# Side-chain replacements in a minibinder against a YCII-related protein

A tryptophan on a strand was the most distinctive residue of the target site, which also included leucine, valine and tyrosine side chains and an acidic loop. The target was a YCII-related domain-containing protein from Alphaproteobacteria, and the binder was a helical minibinder of 85 residues. All structures and binding outcomes reported here were computed by a model, and none was measured.

Target sequence: MIQLIYLQPGERMPHLSDDEPWLTVEASADGRFLGSGYGFKPSGEGVLYVSLPESDVSIEAALAAATEWAGEQGVPHIWVRTSPD

Starting binder: SSKYSKKVAEAAVELWRLAPSIRGEELRAWVKELGLSEEEVEMLIDFVDFFIEVAEDGGEEELVERLEEIREEVEEILEEVKANN

The two are predicted to dock like this:
């Protein structure tokens, strides 16, 4: 199950080691919701996630795309910031 | 062995966000401010190549053009870093 963890304004993600996957969805000042993350294939190869513009138009679209990627990569948490800065 | 660099991955995500607008001298300055090693610049180029694939798959033709320009600039920086090693 993929768990959404909502960050308060100004709150940072916990420090993660370089070996730990991460995935975020963050509100931008321009009204977009930007998804990004880093994870690992079963081979150990690093895989970066960045959201496409069509996924940035709403929190629902951004979370849907990020959740799909998290499921594919086995990432258990998505860190969510619903207001910019 | 290859080492994941969170610094480079975070820089790459920021570059993805800037890609539609950042150009020329501003781009070079931004990259150089990161203070990347030769290996780290190579990693950044690999991320840009990944971004080009993502943008192509998403049908983002203008973004692809921007990312190709960005790749050329970062490759010039790589050659400068190599020359100084």
């Amino acid at each position: 199950m993929i768990q959404l963890i909502y960050l308060q304004p100004g709150e940072r993600m916990p420090h993660l080691s370089d070996d730990e996957p991460w995935l975020t969805v963050e509100a931008s000042a321009d009204g977009r919701f930007l998804g990004s993350g880093y994870g690992f294939k079963p081979s150990g190869e690093g895989v970066l996630y960045v959201s496409l513009p069509e996924s940035d138009v709403s929190i629902e679209a951004a979370l849907a795309a990020a959740t799909e990627w998290a499921g594919e990569q086995g990432v258990p948490h998505i860190w969510v910031r619903t207001s910019p800065d | 062995s290859s080492k994941y660099s969170k610094k480079v991955a975070e820089a790459a995500v920021e570059l993805w966000r800037l890609a539609p607008s950042i150009r020329g001298e501003e781009l070079r300055a931004w990259v150089k401010e990161l203070g990347l090693s030769e290996e780290e610049v190579e990693m950044l180029i690999d991320f840009v190549d990944f971004f080009i694939e993502v943008a192509e798959d998403g049908g983002e033709e203008e973004l692809v053009e921007r990312l190709e320009e960005i790749r050329e600039e970062v490759e010039e920086i790589l050659e400068e870093v190599k020359a100084n090693n």

The starting binder met the target mainly through helices 1 and 3. Each round made one or more replacements in the template, meaning the best design so far, and was judged against it.

Round 1. Methionine was put in place of Ala12, a residue of binder helix 1 that only grazed target Leu48. The predicted effect was negative. The model could not place the variant reliably, perhaps because the longer side chain lacked room.

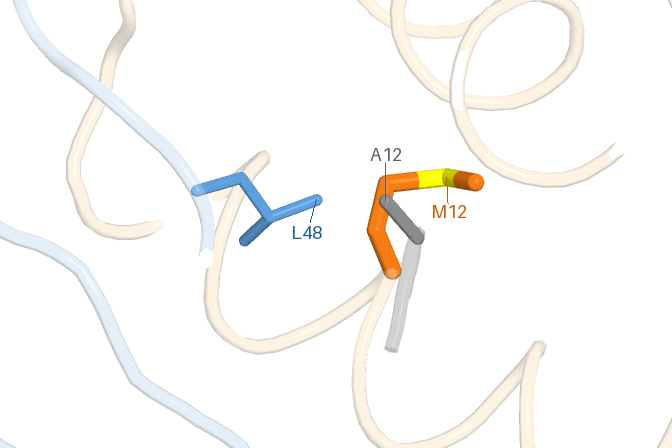
Methionine in place of Ala12 near target Leu48, with the old side chain gray, the new one orange and target residues blue. Dashes in these pictures mark polar contacts in a single prediction; the text follows the consensus of the predictions, so the two can differ.

Round 2. Proline went in place of Lys6, which lay in helix 1 against target Asp18. The ranking was essentially unchanged, and lysine stayed. Proline kept the Asp18 contact, suggesting that lysine's charge contributed little in this template.

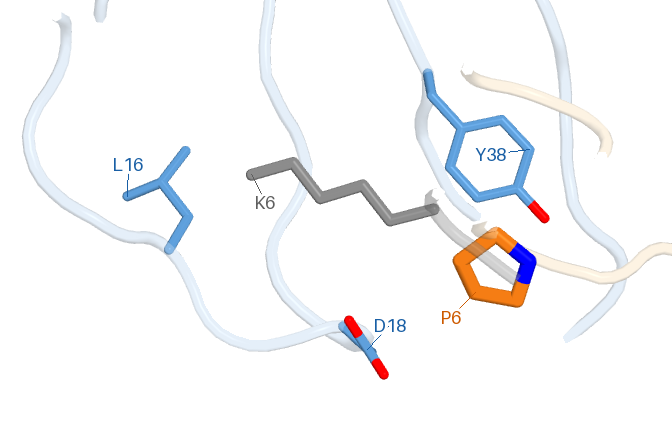
Proline in place of Lys6, with target Leu16, Asp18 and Tyr38.

Round 3. The binder received tyrosine in place of Trp16, aspartate in place of Phe47 and tyrosine in place of Phe51. Trp16, in helix 1, had touched target Val50; in helix 3, Phe47 had touched target Leu48, and Phe51 both residues. The variant ranked lower and had no dependable bound structure. Added polarity may have suited this hydrophobic patch poorly, though no single replacement could be blamed.

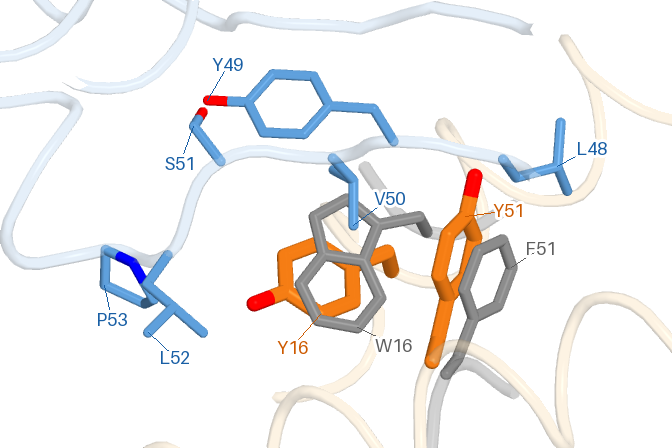
Tyrosines in place of Trp16 and Phe51, beside target Leu48 through Pro53.

Round 4. This round combined arginine in place of Val13, phenylalanine in place of Arg17 and tyrosine in place of Phe47. Val13 had contacted target Ser36 and, like Phe47, target Leu48. Arg17 had made a salt bridge to target Glu26, a hydrogen bond to Ser36 and a contact with Leu34. The set was predicted to diminish binding. No clear docking emerged; burying a charge at position 13 was one possible cause.

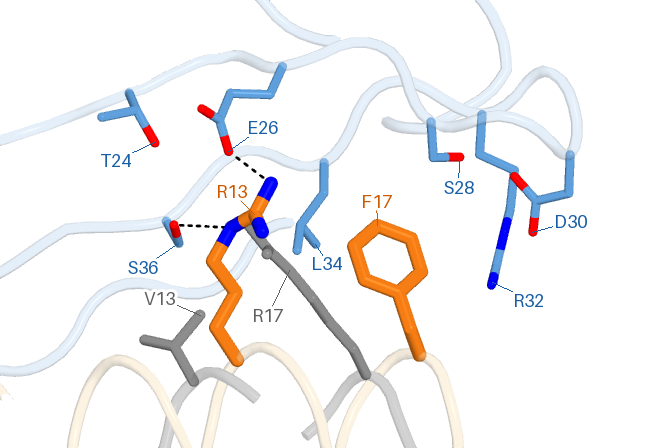
Arginine in place of Val13 and phenylalanine in place of Arg17, near target Glu26, Leu34 and Ser36.

Round 5. Valine was tried in place of Trp16, whose ring rested on target Val50. The result was a predicted loss. The binder's position became uncertain, plausibly because valine, although hydrophobic, lacked the reach of the indole ring.

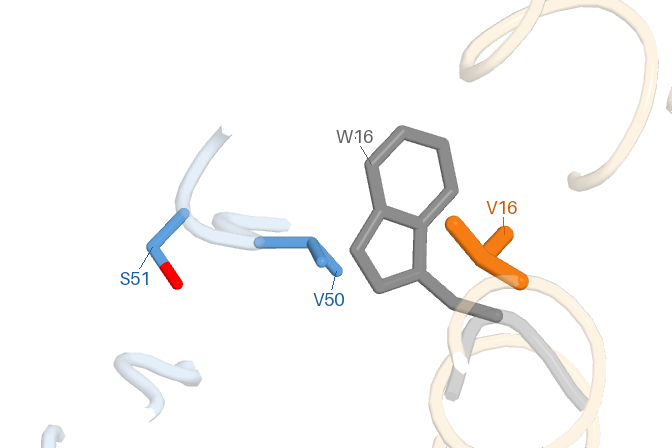
Valine in place of Trp16, with target Val50 and Ser51.

Round 6. Asparagine stood in place of Val13, which faced target Ser36 and Leu48 from helix 1. By the model, this variant was less likely to bind. It yielded no convincing complex, and a polar amide was probably a poor match for this partly hydrophobic spot.

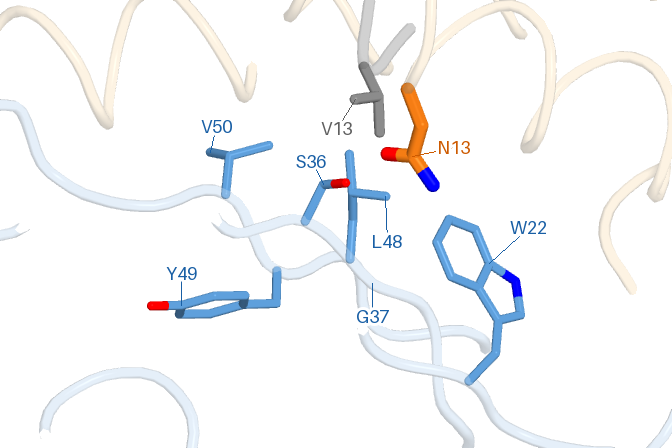
Asparagine in place of Val13, near target Trp22, Ser36, Leu48 and Val50.

Round 7. Helix 3 received histidine in place of Phe51, which had covered target Leu48 and Val50. The design ranked lower, and its binding mode was unresolved. The smaller, more polar ring presumably packed less well against these aliphatic side chains.

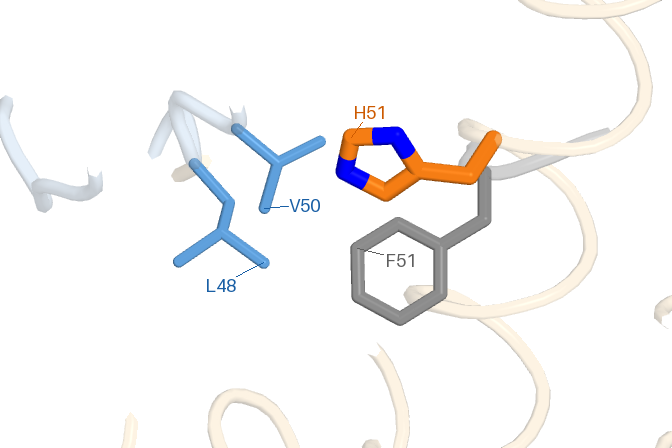
Histidine in place of Phe51, overlaid on the template's pose beside target Leu48 and Val50.

Round 8. Alanine was tested in place of Val13, next to target Ser36 and Leu48. The predicted effect was negative, leaving the starting design as the template. No reliable placement was found. Together with round 6, this suggested that the position needed both bulk and nonpolar character.

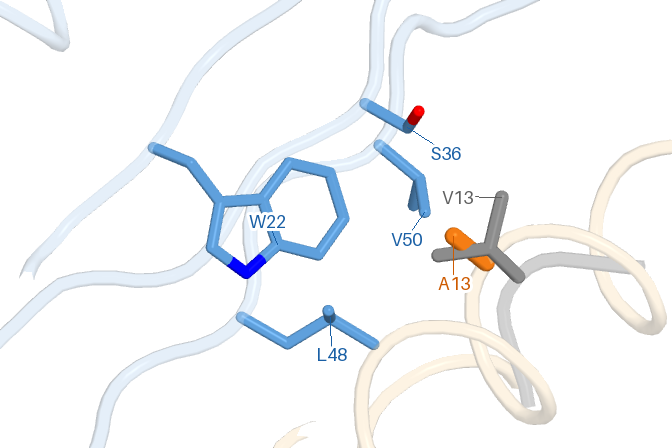
Alanine in place of Val13, with target Trp22, Ser36, Leu48 and Val50.

Round 9. Glutamine in place of Ala9 and methionine in place of Glu10, both in helix 1, accompanied aspartate in place of Phe47. Ala9 had touched target Tyr38 and Phe47 target Leu48, while Glu10 had no consistent partner. The combination was predicted to boost binding and became the template. Gln9 kept the Tyr38 contact and hydrogen-bonded to target Trp22 and the Asp18 backbone, Met10 lay against Trp22, and Asp47 made no lasting contact. Binder Lys6 gained contacts with target Leu16, Asp18 and Glu20, while binder Val54 and Glu60 parted from target Leu52 and Pro53. Closer engagement of Trp22 and the acidic loop probably outweighed those losses, although the replacements were not tested separately.

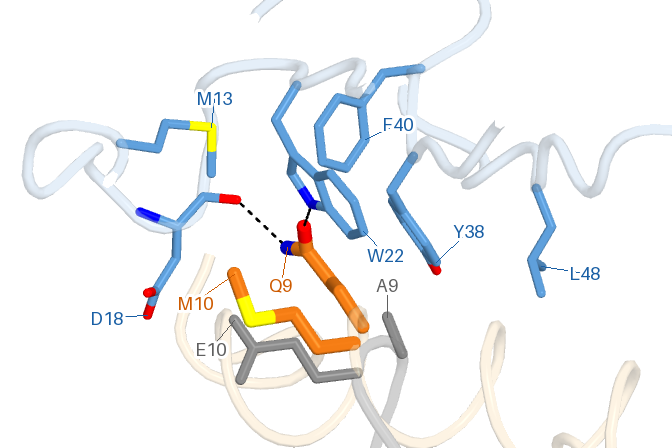
Glutamine in place of Ala9 and methionine in place of Glu10, near target Asp18, Trp22 and Tyr38.

Round 10. Methionine was put in place of Lys6, which now touched target Leu16 and Trp22 and hydrogen-bonded to the backbone of Ser17, Asp18 and Glu20. A large predicted loss followed, with no trustworthy bound structure. Methionine lacks an ammonium group to donate such bonds, and this template may have depended on them.

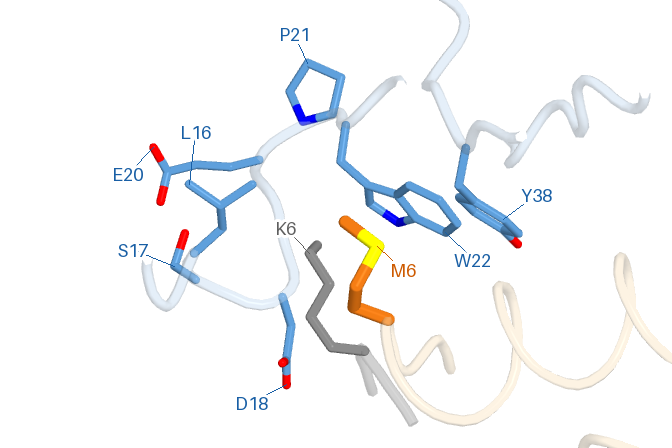
Methionine in place of Lys6, overlaid on the template's pose near target Leu16, Ser17, Asp18, Glu20 and Trp22.

Round 11. Glutamine went in place of Tyr4, a binder loop residue that only brushed target Asp18, Tyr38, Phe40, Gly44 and Gly46. The variant ranked higher and was carried forward. Gln4 lay against Tyr38 and hydrogen-bonded to it through its own backbone. Binder Trp16 gained a hydrogen bond to the target Ser51 backbone and a contact with Leu52, and binder Asp47 reached target Leu48. Removing a loosely fitted ring may have let the whole binder settle closer.

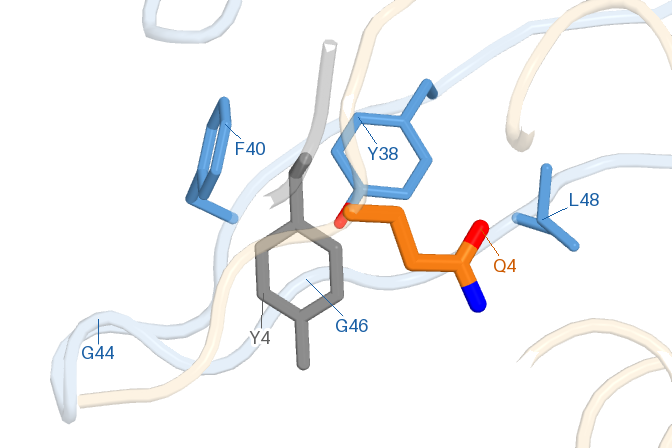
Glutamine in place of Tyr4, near target Tyr38, Phe40, Gly44 and Gly46.

Round 12. The binder received glutamate in place of Lys3, lysine in place of Arg17 and tryptophan in place of Phe50. Lys3, in the N-terminal loop, had formed a salt bridge with target Asp19 and touched Phe40. Arg17 still engaged target Glu26, Leu34 and Ser36, and Phe50, in helix 3, met target Leu48. The predicted effect was strongly negative, and the model settled on no clear complex. Repulsion from Asp19 or crowding at Leu48 could have contributed.

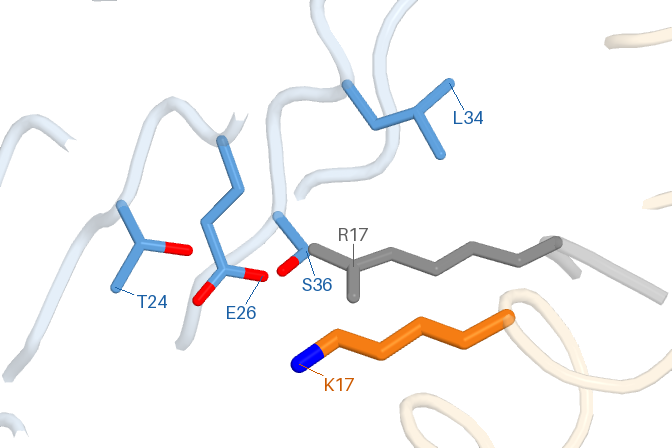
Lysine in place of Arg17, with target Thr24, Glu26, Leu34 and Ser36.

Round 13. Alanine was tried in place of Arg17, the helix 1 partner of target Glu26, Leu34 and Ser36. This gave a predicted gain and a new template. Arginine's contacts disappeared, but the Ala17 backbone hydrogen-bonded to target Arg32, and binder Val13 reached target Val50. The small side chain may have allowed a closer fit worth more than the salt bridge.

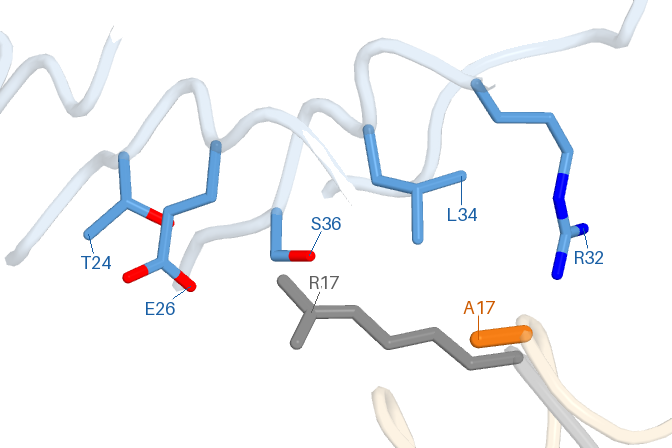
Alanine in place of Arg17, near target Glu26, Arg32, Leu34 and Ser36.

Round 14. Methionine was again put in place of Lys6, which touched target Leu16 and Trp22 and hydrogen-bonded to the Ser17 and Glu20 backbone. The predicted effect was neutral, so lysine remained. Met6 lost those two bonds but kept the packing and the bond from its own backbone to target Asp18. The contrast with round 10 suggested that the template, now carrying Gln4 and Ala17, relied less on lysine's ammonium group.

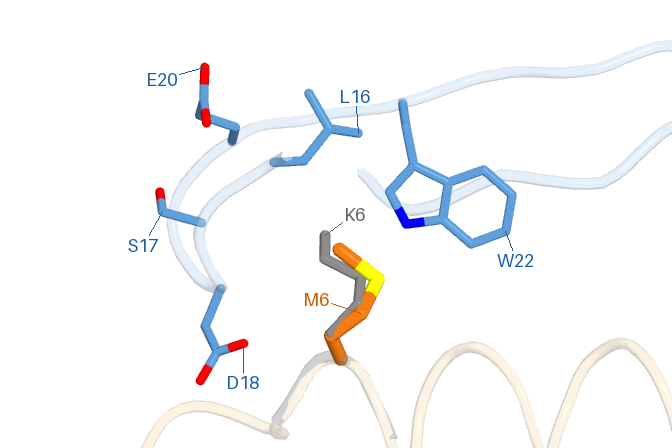
Methionine in place of Lys6, with target Leu16, Ser17, Asp18, Glu20 and Trp22.

Round 15. Threonine stood in place of Val13, which by then contacted target Trp22, Ser36 and Val50. The variant ranked far lower. Thr13 kept the first two contacts but lost Val50, binder Trp16 left target Leu52, and binder Glu60 approached the like-charged target Glu54. Because threonine closely matches valine in shape, exchanging a methyl for a hydroxyl was the likely cause.

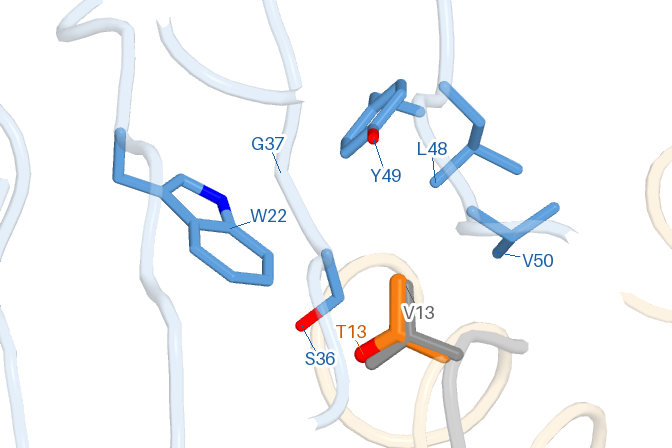
Threonine in place of Val13, near target Trp22, Ser36 and Val50.

Round 16. This round combined tyrosine in place of Lys3, tryptophan in place of Gln4 and valine in place of Gln9. Lys3 had paired with target Asp19, the Gln4 backbone had bonded to target Tyr38, and Gln9 had engaged target Asp18, Trp22 and Tyr38. By the model, the variant was much less likely to bind. Tyr3 found no stable partner, while Trp4 and Val9 touched Tyr38 without hydrogen bonds. Binder Lys6 traded a bond to target Asp18 for one to Leu16, and binder Val13 lost target Trp22 and Val50. Hydrophobic contact apparently could not make up for the lost polar interactions.

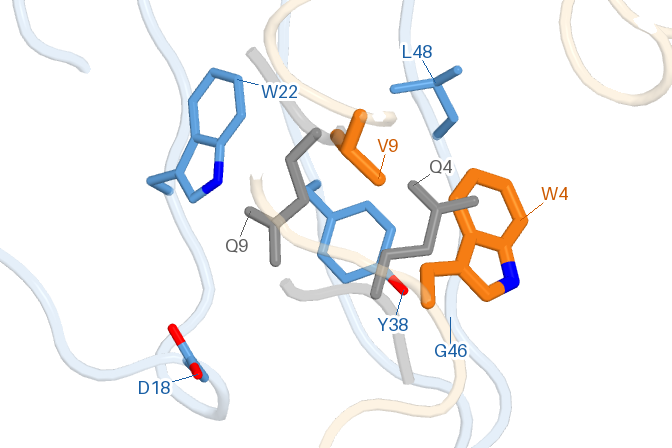
Valine in place of Gln9 and tryptophan in place of Gln4, near target Asp18, Trp22 and Tyr38.

The best design was the template from round 13, carrying Gln4, Gln9, Met10, Ala17 and Asp47. It ranked far higher than the start, and its interface was predicted with confidence.

Final binder: SSKQSKKVQMAAVELWALAPSIRGEELRAWVKELGLSEEEVEMLIDDVDFFIEVAEDGGEEELVERLEEIREEVEEILEEVKANN

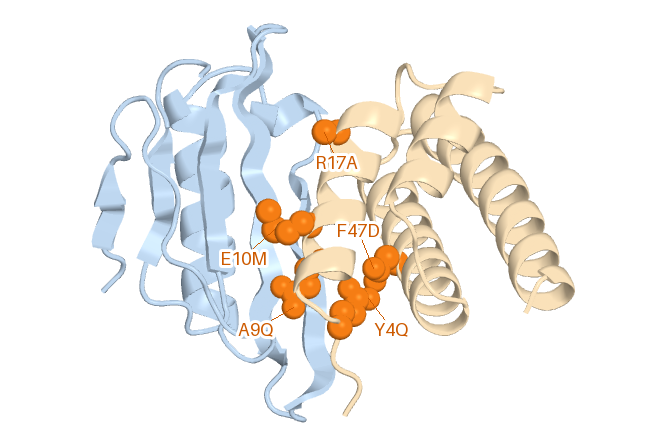
The final complex, with the target pale blue, the binder pale orange and side chains that differ from the start as orange spheres.

Overall, the predictions favored hydrophobic cover over target Leu48, Val50 and Leu52, supplied by binder Val13, Trp16, Phe50 and Phe51. Valine outranked smaller and more polar residues at position 13, and single replacements supported a large aromatic side chain at 16 and a nonpolar ring at 51. Phe50 was changed only in combination, and the best design managed without a ring at 47.

Around the target's acidic loop, Trp22 and Tyr38, the predictions favored mostly polar binder residues: lysine at 3 for the salt bridge and glutamine at 4 and 9, with methionine at 10 against Trp22. The evidence for positions 3, 9 and 10 came only from combined replacements. Lysine was the safest choice at 6, although its value depended on the template, and alanine was preferred to arginine at 17. The changes to avoid, by the model, were shrinking or adding polarity to positions 13, 16 and 51, and exchanging the polar residues at 3, 4 and 9 together for hydrophobic ones.